Client: The target is a putative pre-16S rRNA nuclease from Aeriscardovia sp., possibly just one domain of it. Its sequence is: MKCMGVDLGKRRIGLALGESESLMAWPLRTVEAGGDPFFALDEVSEIAIEEGVGLVAVGLPLNMDGSFGPSARAALRWKEAFEKMVPCRVETADERLTTLSAHRELESMGMRANRHMRVVDQLSAVMILQSAMERERGRKSAGSGQ

The starting binder is an antibody Fv: VH: QVQLQESGPGLVKPSGTLSLTCAVSGGSIRSSFDKTWVRQPPGRGLEWIGEILRRGITNYNPSLKSRVTISVDQSKSQFSLKLTSVTAADTAVYYCLRDRGSKAAWGQGTLVTVSS VL: DIQLTQSPSSLSASVGDRVTITCRASQSIIIFLNWYQQKPGKAPKFLIFSAKFLQSGVPSRFSGGGSGTDFTLTISSLQPEDFATYYCQQTVSTPYTFGQGTKVEIK

The predicted pose of the binder on its target:
């Protein structure tokens, strides 16, 4: 099944594609949001439909203690609007650890060399999508013994 | 299937303006994919010229930036390239393409010769 | 601008040979590298995206690898239709530069 990962941001939205059967995910593109991710709802919906995805995983930016902040609440509102625009299943994915991993990877490669940061959002989207697909496989593996 | 076709004059005089259009069929020009121009001088490698994004944001190769304009005409399902003050060094096959990350559709290419 | 240097610039090989082409970036491009095949008189054809993922319809004898600054394109068993010039391209930052190309000639 083809899947899409979404890393929401006010200025930019990172997108990734993947195949759930192979657990492979890769960067797709960055969508400009102009300060409000709701301005990009139609563009992201068009991409999801054109790619024929069966699952979209939207990053949920919880506070590090797991509580809901303004960003997490905004992500839930965006997800609710997005669900009405696409024919596929839409889920949230906890992005607390995926965001930190993306930043560590860029630091190891030299931040000055990577000042064009559109790719950060795409890498975060890849990690969000990988986490969602791995969680789905984990649920199937645990359930298959039952 | 999305199809791309370049058109425009094949011969341009030095100091003139190179003008090309790319017609997009089999899909919406308004969609989120990047509209891009690439060129290849005869017997040489590929050079990225620039792009225009859905929201009208343009990115140009700095080596060409002052001379390049990329624009979209949604009513005609076309996007265009203008390159001003051309010289013999601008002689190349010009390609338009629709870039969607893991998918790219290339036009067939059109040779533009800069000669008096 | 990020420079991409391909090696070798050209090579000759026999049908059935294993061919490896390298692309080196002047700074890290993470995994944001594409590979293209171009036959004479034709537009480039998309082969590999994000360093290692094959475009739909590309034969499995093609594979890509690497990350950071060093990347490879491998043809495991060269076929007569693989005679072409191969280009890498980075997509980390504009201008999205190409390598200078590697011409593969079949003996």
């Amino acid at each position: 099944m083809k899947c899409m990962g979404v890393d929401l941001g006010k200025r930019r939205i990172g997108l990734a594609l993947g195949e759930s059967e192979s657990l492979m995910a890769w960067p797709l593109r960055t969508v400009e949001a102009g300060g409000d991710p709701f301005f990009a709802l139609d563009e992201v919906s068009e991409i999801a439909i054109e790619e024929g995805v069966g699952l979209v995983a939207v990053g949920l930016p919880l506070n590090m203690d797991g509580s809901f902040g303004p960003s997490a609440r905004a992500a839930l509102r965006w997800k609710e609007a997005f669900e009405k625009m696409v024919p596929c299943r839409v889920e949230t994915a906890d992005e607390r650890l995926t965001t930190l991993s993306a930043h560590r990877e860029l630091e190891s490669m030299g931040m000055r060399a990577n000042r064009h940061m559109r790719v950060v959002d795409q890498l975060s989207a890849v990690m969000i999508l990988q986490s969602a697909m791995e969680r789905e496989r984990g649920r199937k593996s645990a359930g298959s013994g039952q | 299937q999305v199809q791309l076709q370049e058109s425009g004059p094949g011969l341009v005089k030095p100091s003139g303006t190179l003008s090309l259009t790319c017609a997009v069929s089999g899909g919406s020009i308004r969609s989120s994919f990047d509209k891009t121009w690439v060129r290849q001088p005869p017997g040489r490698g590929l050079e990225w010229i620039g792009e225009i994004l859905r929201r009208g944001i343009t990115n140009y190769n700095p080596s060409l930036k002052s001379r390049v304009t990329i624009s979209v005409d949604q009513s005609k399902s076309q996007f265009s390239l203008k390159l001003t003050s051309v010289t013999a060094a601008d002689t190349a096959v010009y390609y338009c393409l629709r870039d969607r990350g893991s998918k790219a559709a290339w036009g067939q290419g059109t040779l533009v010769t800069v000669s008096s | 601008d990020i420079q991409l240097t391909q090696s070798p610039s050209s090579l000759s090989a026999s049908v059935g040979d294993r061919v490896t082409i390298t692309c080196r970036a002047s700074q890290s491009i993470i995994i944001f590298l594409n590979w293209y095949q171009q036959k004479p008189g034709k537009a480039p054809k998309f082969l590999i995206f994000s360093a290692k993922f094959l475009q739909s319809g590309v034969p499995s004898r093609f594979s890509g690898g690497g990350s950071g600054t060093d990347f490879t394109l491998t043809i495991s068993s060269l076929q007569p239709e693989d005679f072409a010039t191969y280009y890498c391209q980075q997509t980390v930052s504009t201008p999205y530069t190409f390598g200078q190309g590697t011409k593969v000639e079949i003996k």

Where on the target does it sit?

Consultant: The site spans target strand residues, including M24, W26, P27 and R29, an acidic helix from D42 to E51, and a mostly helical patch from L106 to L123. Numbering is sequential along each chain, with no antibody scheme. All structures and outcomes here are computed predictions, untested by experiment.

Client: In which direction does light-chain F32->P push binding?

Consultant: Sharply downward, by prediction. This CDR-L1 phenylalanine rests against target P27, V119 and L123. With proline, no reliable binding arrangement emerges, so there are no new contacts to compare. Proline may distort the loop, since it restricts the backbone and lacks an amide hydrogen. The starting design remains the running best.

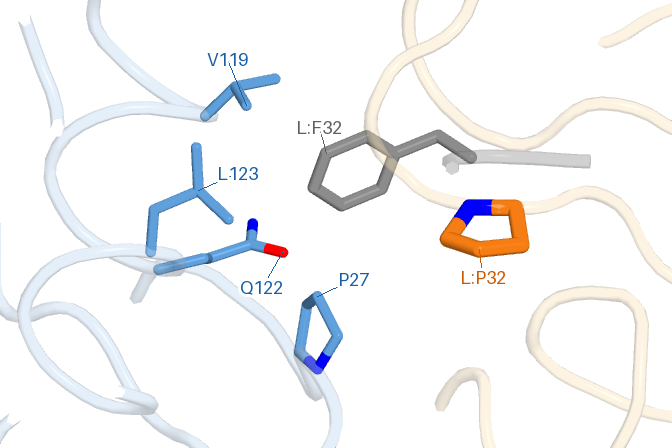
Light-chain F32->P is shown with the old side chain gray, the new one orange, and target P27, V119, Q122 and L123 blue. The close-ups each come from a single predicted structure, whose polar contacts are dashed; the text goes by what most predictions agree on, which may be fewer bonds.

Client: Following light-chain S28->W/F53->Y/S93->Y, how does the binder compare with the running best?

Consultant: It is predicted to bind comparably, and the mutations are not kept. Light-chain W28 meets target M109 as serine does. Light-chain Y53 still covers target M24 and W26 and adds a hydrogen bond to the A25 backbone, while light-chain Y93 reaches target R115 and hydrogen-bonds to H116. Heavy-chain contacts reshuffle, with R100 losing its salt bridge to target E50, so gains and losses may cancel.

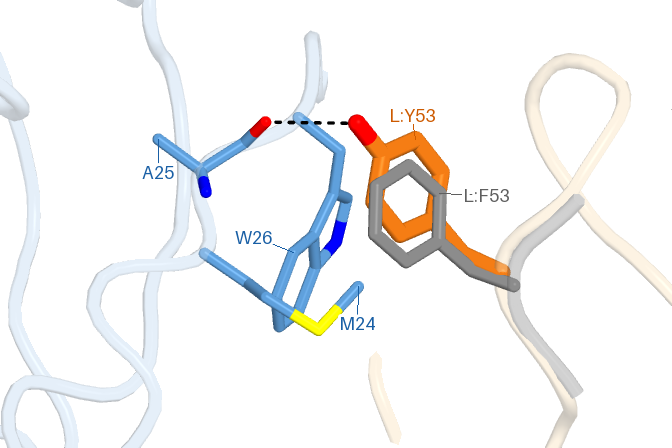
Light-chain F53->Y is shown with target M24, A25 and W26.

Client: Is heavy-chain L53->N an upgrade?

Consultant: Yes, a predicted upgrade, and it becomes the running best. The CDR-H2 leucine lies against target E32, whereas asparagine only grazes it, and light-chain Y96 loses its hydrogen bond to target R118. A polar residue may suit the acidic neighbor better, but the contacts do not explain the gain.

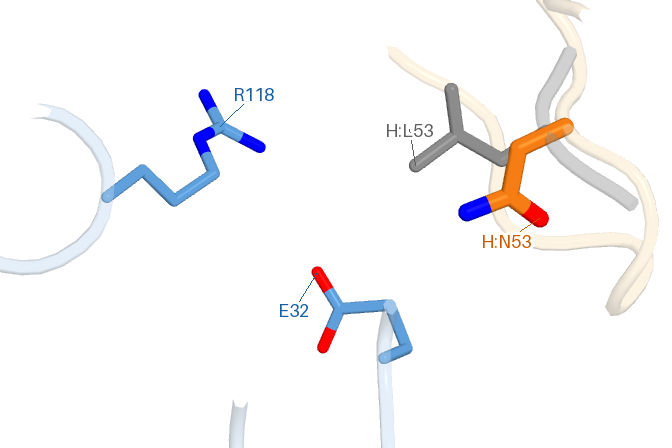
Heavy-chain L53->N is shown with target E32 and R118.

Client: Where does the light-chain I30->W/F53->M/Y96->W design land relative to the running best?

Consultant: Below it in predicted binding, so it is dropped. Light-chain I30 nestles among target L106, M109, M111 and L123, while tryptophan retains only M109 and L123, perhaps fitting less well. Light-chain M53 still meets target M24 and W26, and light-chain position 96 has no steady contact either way. No mutation can be blamed alone.

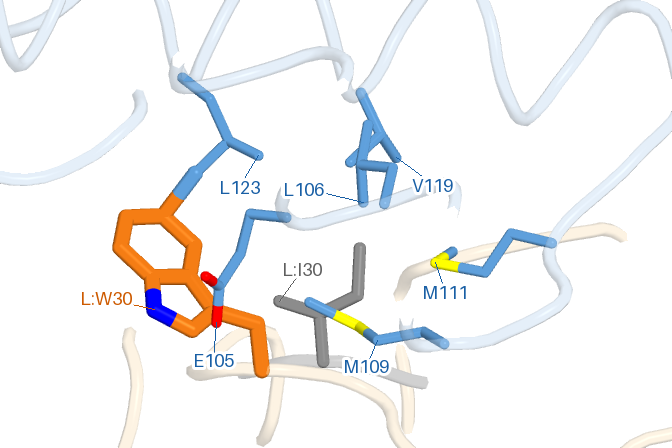
Light-chain I30->W is shown with target L106, M109, M111 and L123.

Client: With light-chain F53->D, would you call the result a stronger or weaker binder?

Consultant: Much weaker, as modelled, so phenylalanine stays. Its ring in CDR-L2 covers target M24 and W26. With aspartate, the antibody sits differently, and the new residue forms salt bridges with target R73 and R77. A small, charged side chain probably suits the original hydrophobic patch poorly.

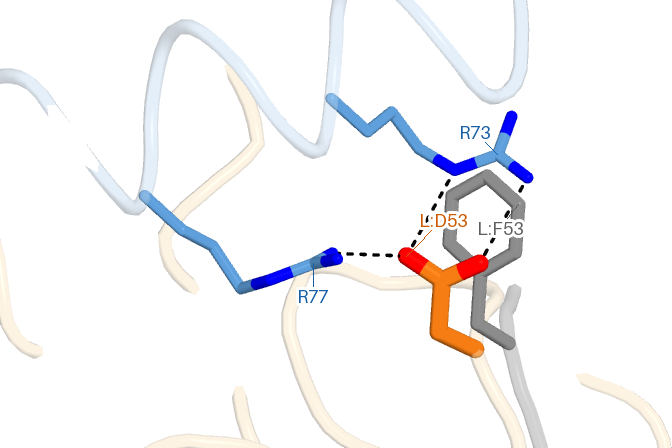
Light-chain F53->D is shown with target R73 and R77, the old binder overlaid on the new pose.

Client: How would binding shift with heavy-chain D34->W and light-chain F49->M/V92->I?

Consultant: It is expected to weaken greatly, and the design is set aside. Heavy-chain D34 forms a salt bridge with target R29, which tryptophan hardly reaches. Heavy-chain R100 and K103 also lose their salt bridges to target E51. Light-chain M49 keeps target W26 and adds L28, while light-chain I92 keeps target V119 and trades H116 for M111. Lost charge pairing is a plausible cause, though it is not isolated.

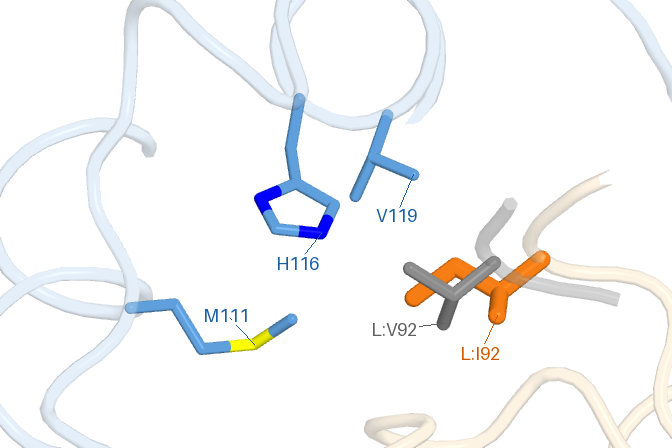
Light-chain V92->I is shown with target M111, H116 and V119.

Client: In which direction do heavy-chain K35->W and light-chain V92->F/S93->D push binding?

Consultant: Upward in the predictions, making this the running best. In CDR-L3, light-chain V92 touches target H116 and V119. Phenylalanine extends that to L106 and M111, and the backbones of light-chain T91 and F92 hydrogen-bond to target R118. Light-chain D93 gains contact with target H116, and heavy-chain R54 gains a salt bridge to target E43. Heavy-chain position 35 has no steady target contact before or after. Fuller hydrophobic packing may help, but the credit belongs to the set.

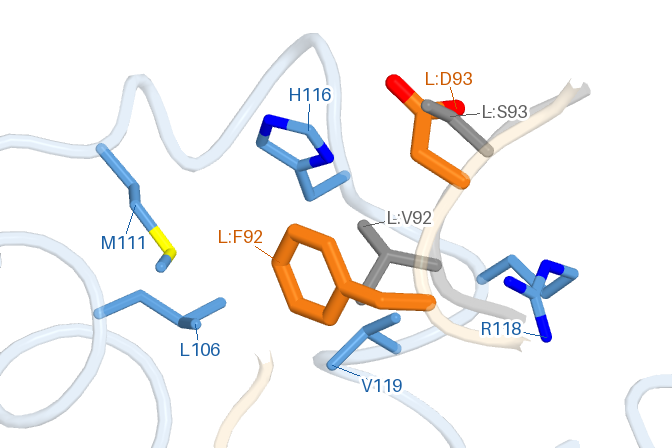
Light-chain V92->F/S93->D is shown with target L106, M111, H116, R118 and V119.

Client: Following heavy-chain R100->Y, how does binding compare with the running best?

Consultant: It is computed to be comparable, and arginine stays. This CDR-H3 residue lies against target R29 and I47 and forms salt bridges with E50 and E51. Tyrosine instead leans on target L28 and R29. The new packing may offset the lost charge pairs, which appear replaceable here.

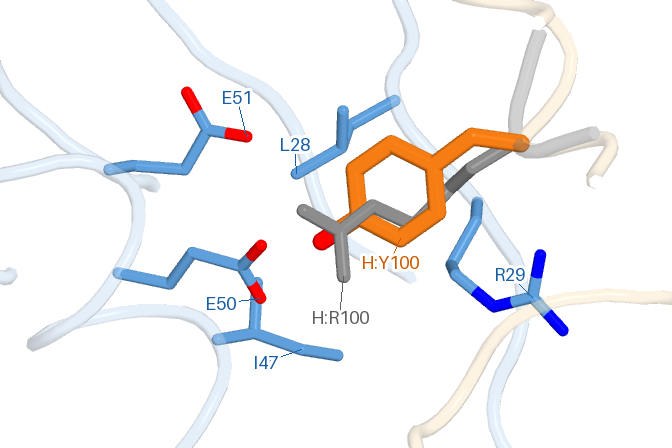
Heavy-chain R100->Y is shown with target L28, R29, I47, E50 and E51.

Client: Is light-chain F32->V an upgrade?

Consultant: No, more of a predicted sidegrade, and it is not adopted. Valine keeps target V119 but gives up P27 and L123. Elsewhere, target R118 gains a salt bridge with heavy-chain E51 and loses its bond to light-chain T91. The ring seems dispensable in this background, suggesting that proline's problem goes beyond lost packing.

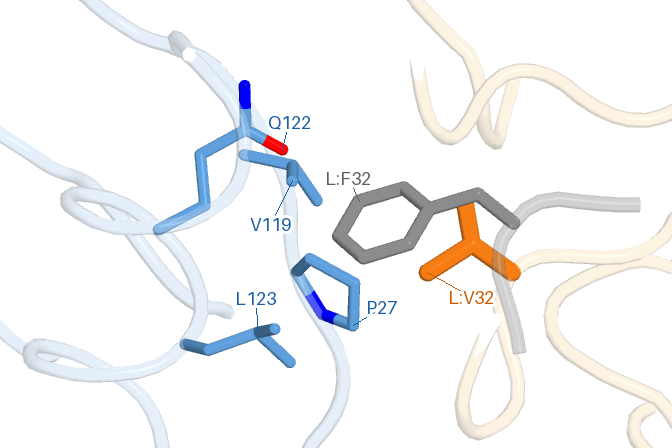
Light-chain F32->V is shown with target P27, V119, Q122 and L123.

Client: Where does light-chain T91->W land relative to the running best?

Consultant: Far below it, by prediction, so threonine stays. Both residues hydrogen-bond to target R118 through the backbone, and tryptophan adds contact with target P27. The contacts do not explain the drop, though the bulky ring may crowd its surroundings.

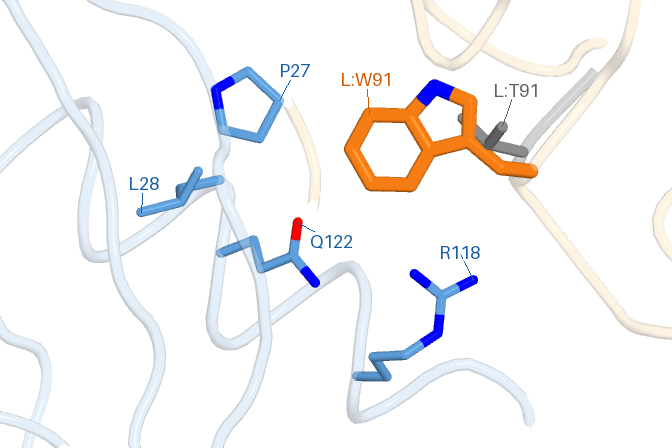
Light-chain T91->W is shown with target P27, L28, R118 and Q122.

Client: Would heavy-chain S32->E/D34->E/R100->D make a stronger or weaker binder?

Consultant: A far weaker one, as modelled, and it is discarded. In the running best, heavy-chain S32 hydrogen-bonds to target R29 and E43, heavy-chain D34 pairs with target R29, and heavy-chain R100 pairs with target E50 and E51. The mutated antibody sits differently: heavy-chain E32 lies near the target's own E32, while heavy-chain E34 and D100 engage the area around target R115 and R118. The acidic helix probably repels the added negative charge.

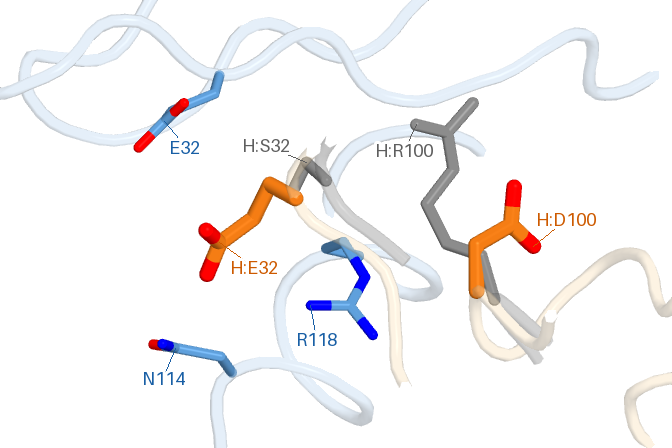
Heavy-chain S32->E/R100->D is shown with target E32, N114 and R118, the old binder overlaid on the new pose.

Client: How would binding shift with heavy-chain N53->L and light-chain K52->S/D93->S?

Consultant: It is predicted to weaken, so none is kept. Light-chain S93 loses aspartate's contact with target H116, and the neighboring backbone bonds to target R118 disappear. Heavy-chain position 53 only skims the target either way, and light-chain position 52 has no steady contact. The decline fits the earlier preference for heavy-chain N53, although the light-chain mutations may contribute.

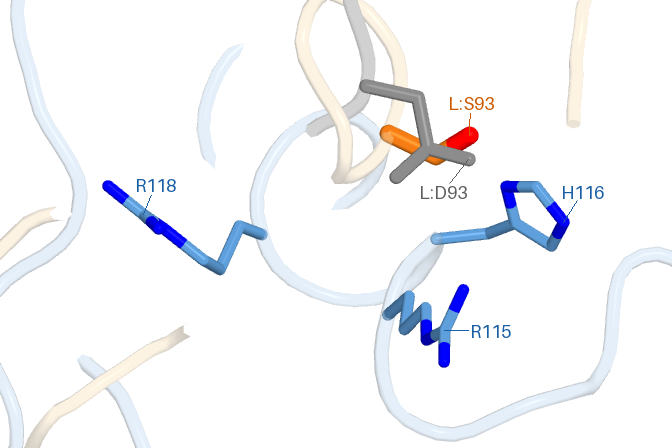
Light-chain D93->S is shown with target R115, H116 and R118.

Client: In which direction do heavy-chain S32->G/D34->A and light-chain S28->D push binding?

Consultant: Steeply downward in the predictions, leaving the running best unchanged. Glycine gives up serine's hydrogen bonds to target R29 and E43 and its packing against I47, while alanine cannot form the salt bridge to target R29. Light-chain position 28 stays marginal. Stripping CDR-H1 of these polar contacts is the likeliest explanation.

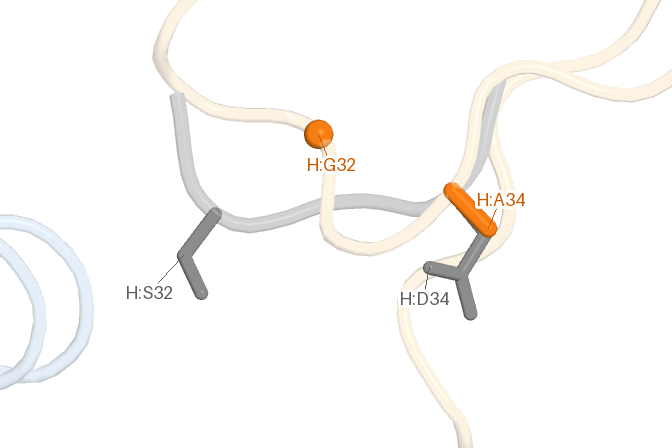
Heavy-chain S32->G/D34->A is shown with the old binder overlaid on the new pose.

Client: Following heavy-chain F33->Y/S102->N and light-chain D93->E, how does the binder compare?

Consultant: It is predicted to bind better and becomes the running best. Heavy-chain F33 only brushes target R29 and E50, whereas tyrosine hydrogen-bonds to E50 and, through its backbone, to R29. Heavy-chain N102 turns serine's glancing contact with target L28 into packing and hydrogen-bonds to target E51. Beside it, heavy-chain G101 bonds backbone to backbone with target L28. Light-chain E93 hydrogen-bonds to target H116, which aspartate simply touches. Slightly longer polar side chains seem to reach their partners better, though their separate shares are unknown.

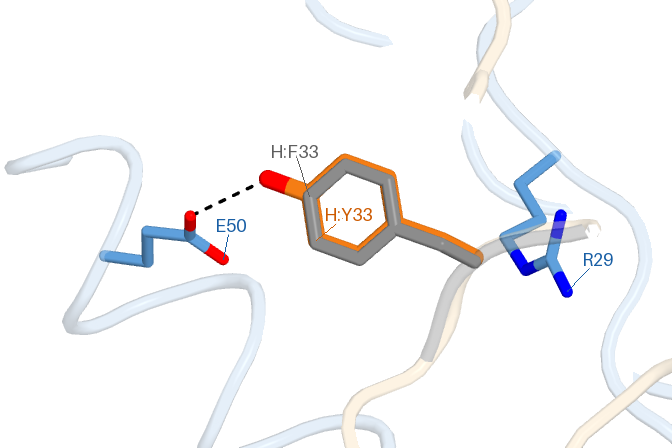
Heavy-chain F33->Y is shown with target R29 and E50.

Client: Is heavy-chain S31->G/R55->G with light-chain E93->D an upgrade?

Consultant: No, a predicted downgrade, so it is dropped. Heavy-chain R55 rests on target E32 and hydrogen-bonds to its backbone, and glycine does neither. Heavy-chain position 31 remains peripheral. Light-chain D93 exchanges the hydrogen bond to target H116 for packing and a salt bridge to target R115, while backbone bonds to target L28 and R118 vanish elsewhere. These losses, perhaps with loops loosened by glycine, may outweigh the new charge pair.

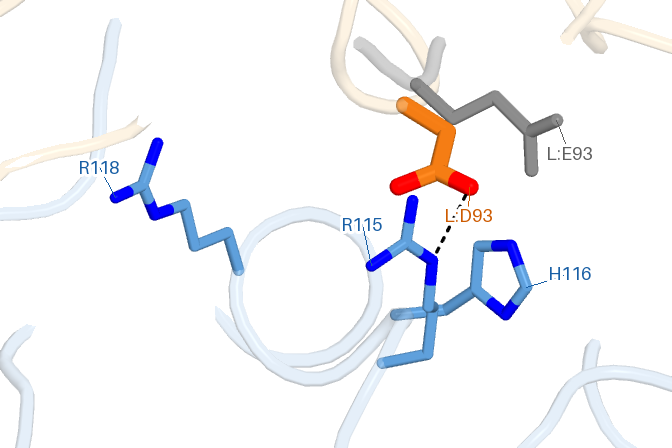
Light-chain E93->D is shown with target R115, H116 and R118.

Client: Where does heavy-chain D99->N/N102->D with light-chain E93->D land?

Consultant: On par in predicted binding, so the running best stands. Heavy-chain position 99 only grazes target R29 either way. Heavy-chain D102 keeps contact with target L28 but replaces the hydrogen bond to target E51 with a nearby like charge. Light-chain D93 touches target H116 without hydrogen-bonding. The contacts look poorer than the outcome, so those bonds may matter little.

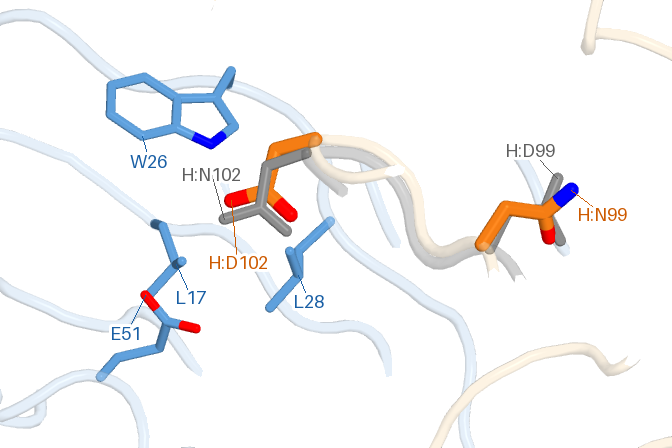
Heavy-chain D99->N/N102->D is shown with target L17, W26, L28 and E51.

Client: Which design comes out best overall?

Consultant: The one carrying heavy-chain F33->Y/K35->W/L53->N/S102->N and light-chain V92->F/S93->E. It is predicted to bind far better than the start, with a confidently modelled interface. Its sequence is: VH: QVQLQESGPGLVKPSGTLSLTCAVSGGSIRSSYDWTWVRQPPGRGLEWIGEINRRGITNYNPSLKSRVTISVDQSKSQFSLKLTSVTAADTAVYYCLRDRGNKAAWGQGTLVTVSS VL: DIQLTQSPSSLSASVGDRVTITCRASQSIIIFLNWYQQKPGKAPKFLIFSAKFLQSGVPSRFSGGGSGTDFTLTISSLQPEDFATYYCQQTFETPYTFGQGTKVEIK

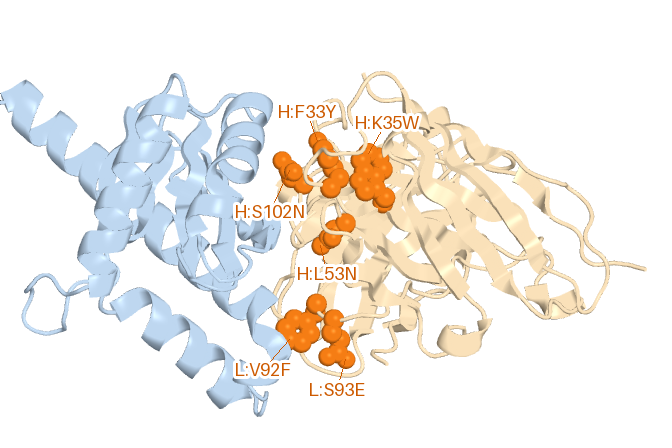
The final complex is shown with the target pale blue, the binder pale orange, and side chains that differ from the start as orange spheres.

Client: What does this target want from a binder?

Consultant: The predictions favor a polar heavy-chain surface built around target R29, with a small hydrogen-bonding serine at heavy-chain 32, tyrosine at 33 and aspartate at 34. Basic heavy-chain R54, R100 and K103 face the acidic helix, although tyrosine can stand in at 100. Near target E32, asparagine is preferred over leucine at heavy-chain 53, with heavy-chain R55 making the closer contact.

On the light chain, they favor hydrophobic coverage: an aromatic residue at 53 over target M24 and W26, and phenylalanine at 92 against target L106, M111 and V119. The improved CDR-L3 also carries an acidic residue at light-chain 93, beside target H116.

They disfavor proline at light-chain 32, aspartate at light-chain 53 and tryptophan at light-chain 91, along with combinations that strip CDR-H1 of its polar contacts or make heavy-chain 32 and 100 acidic.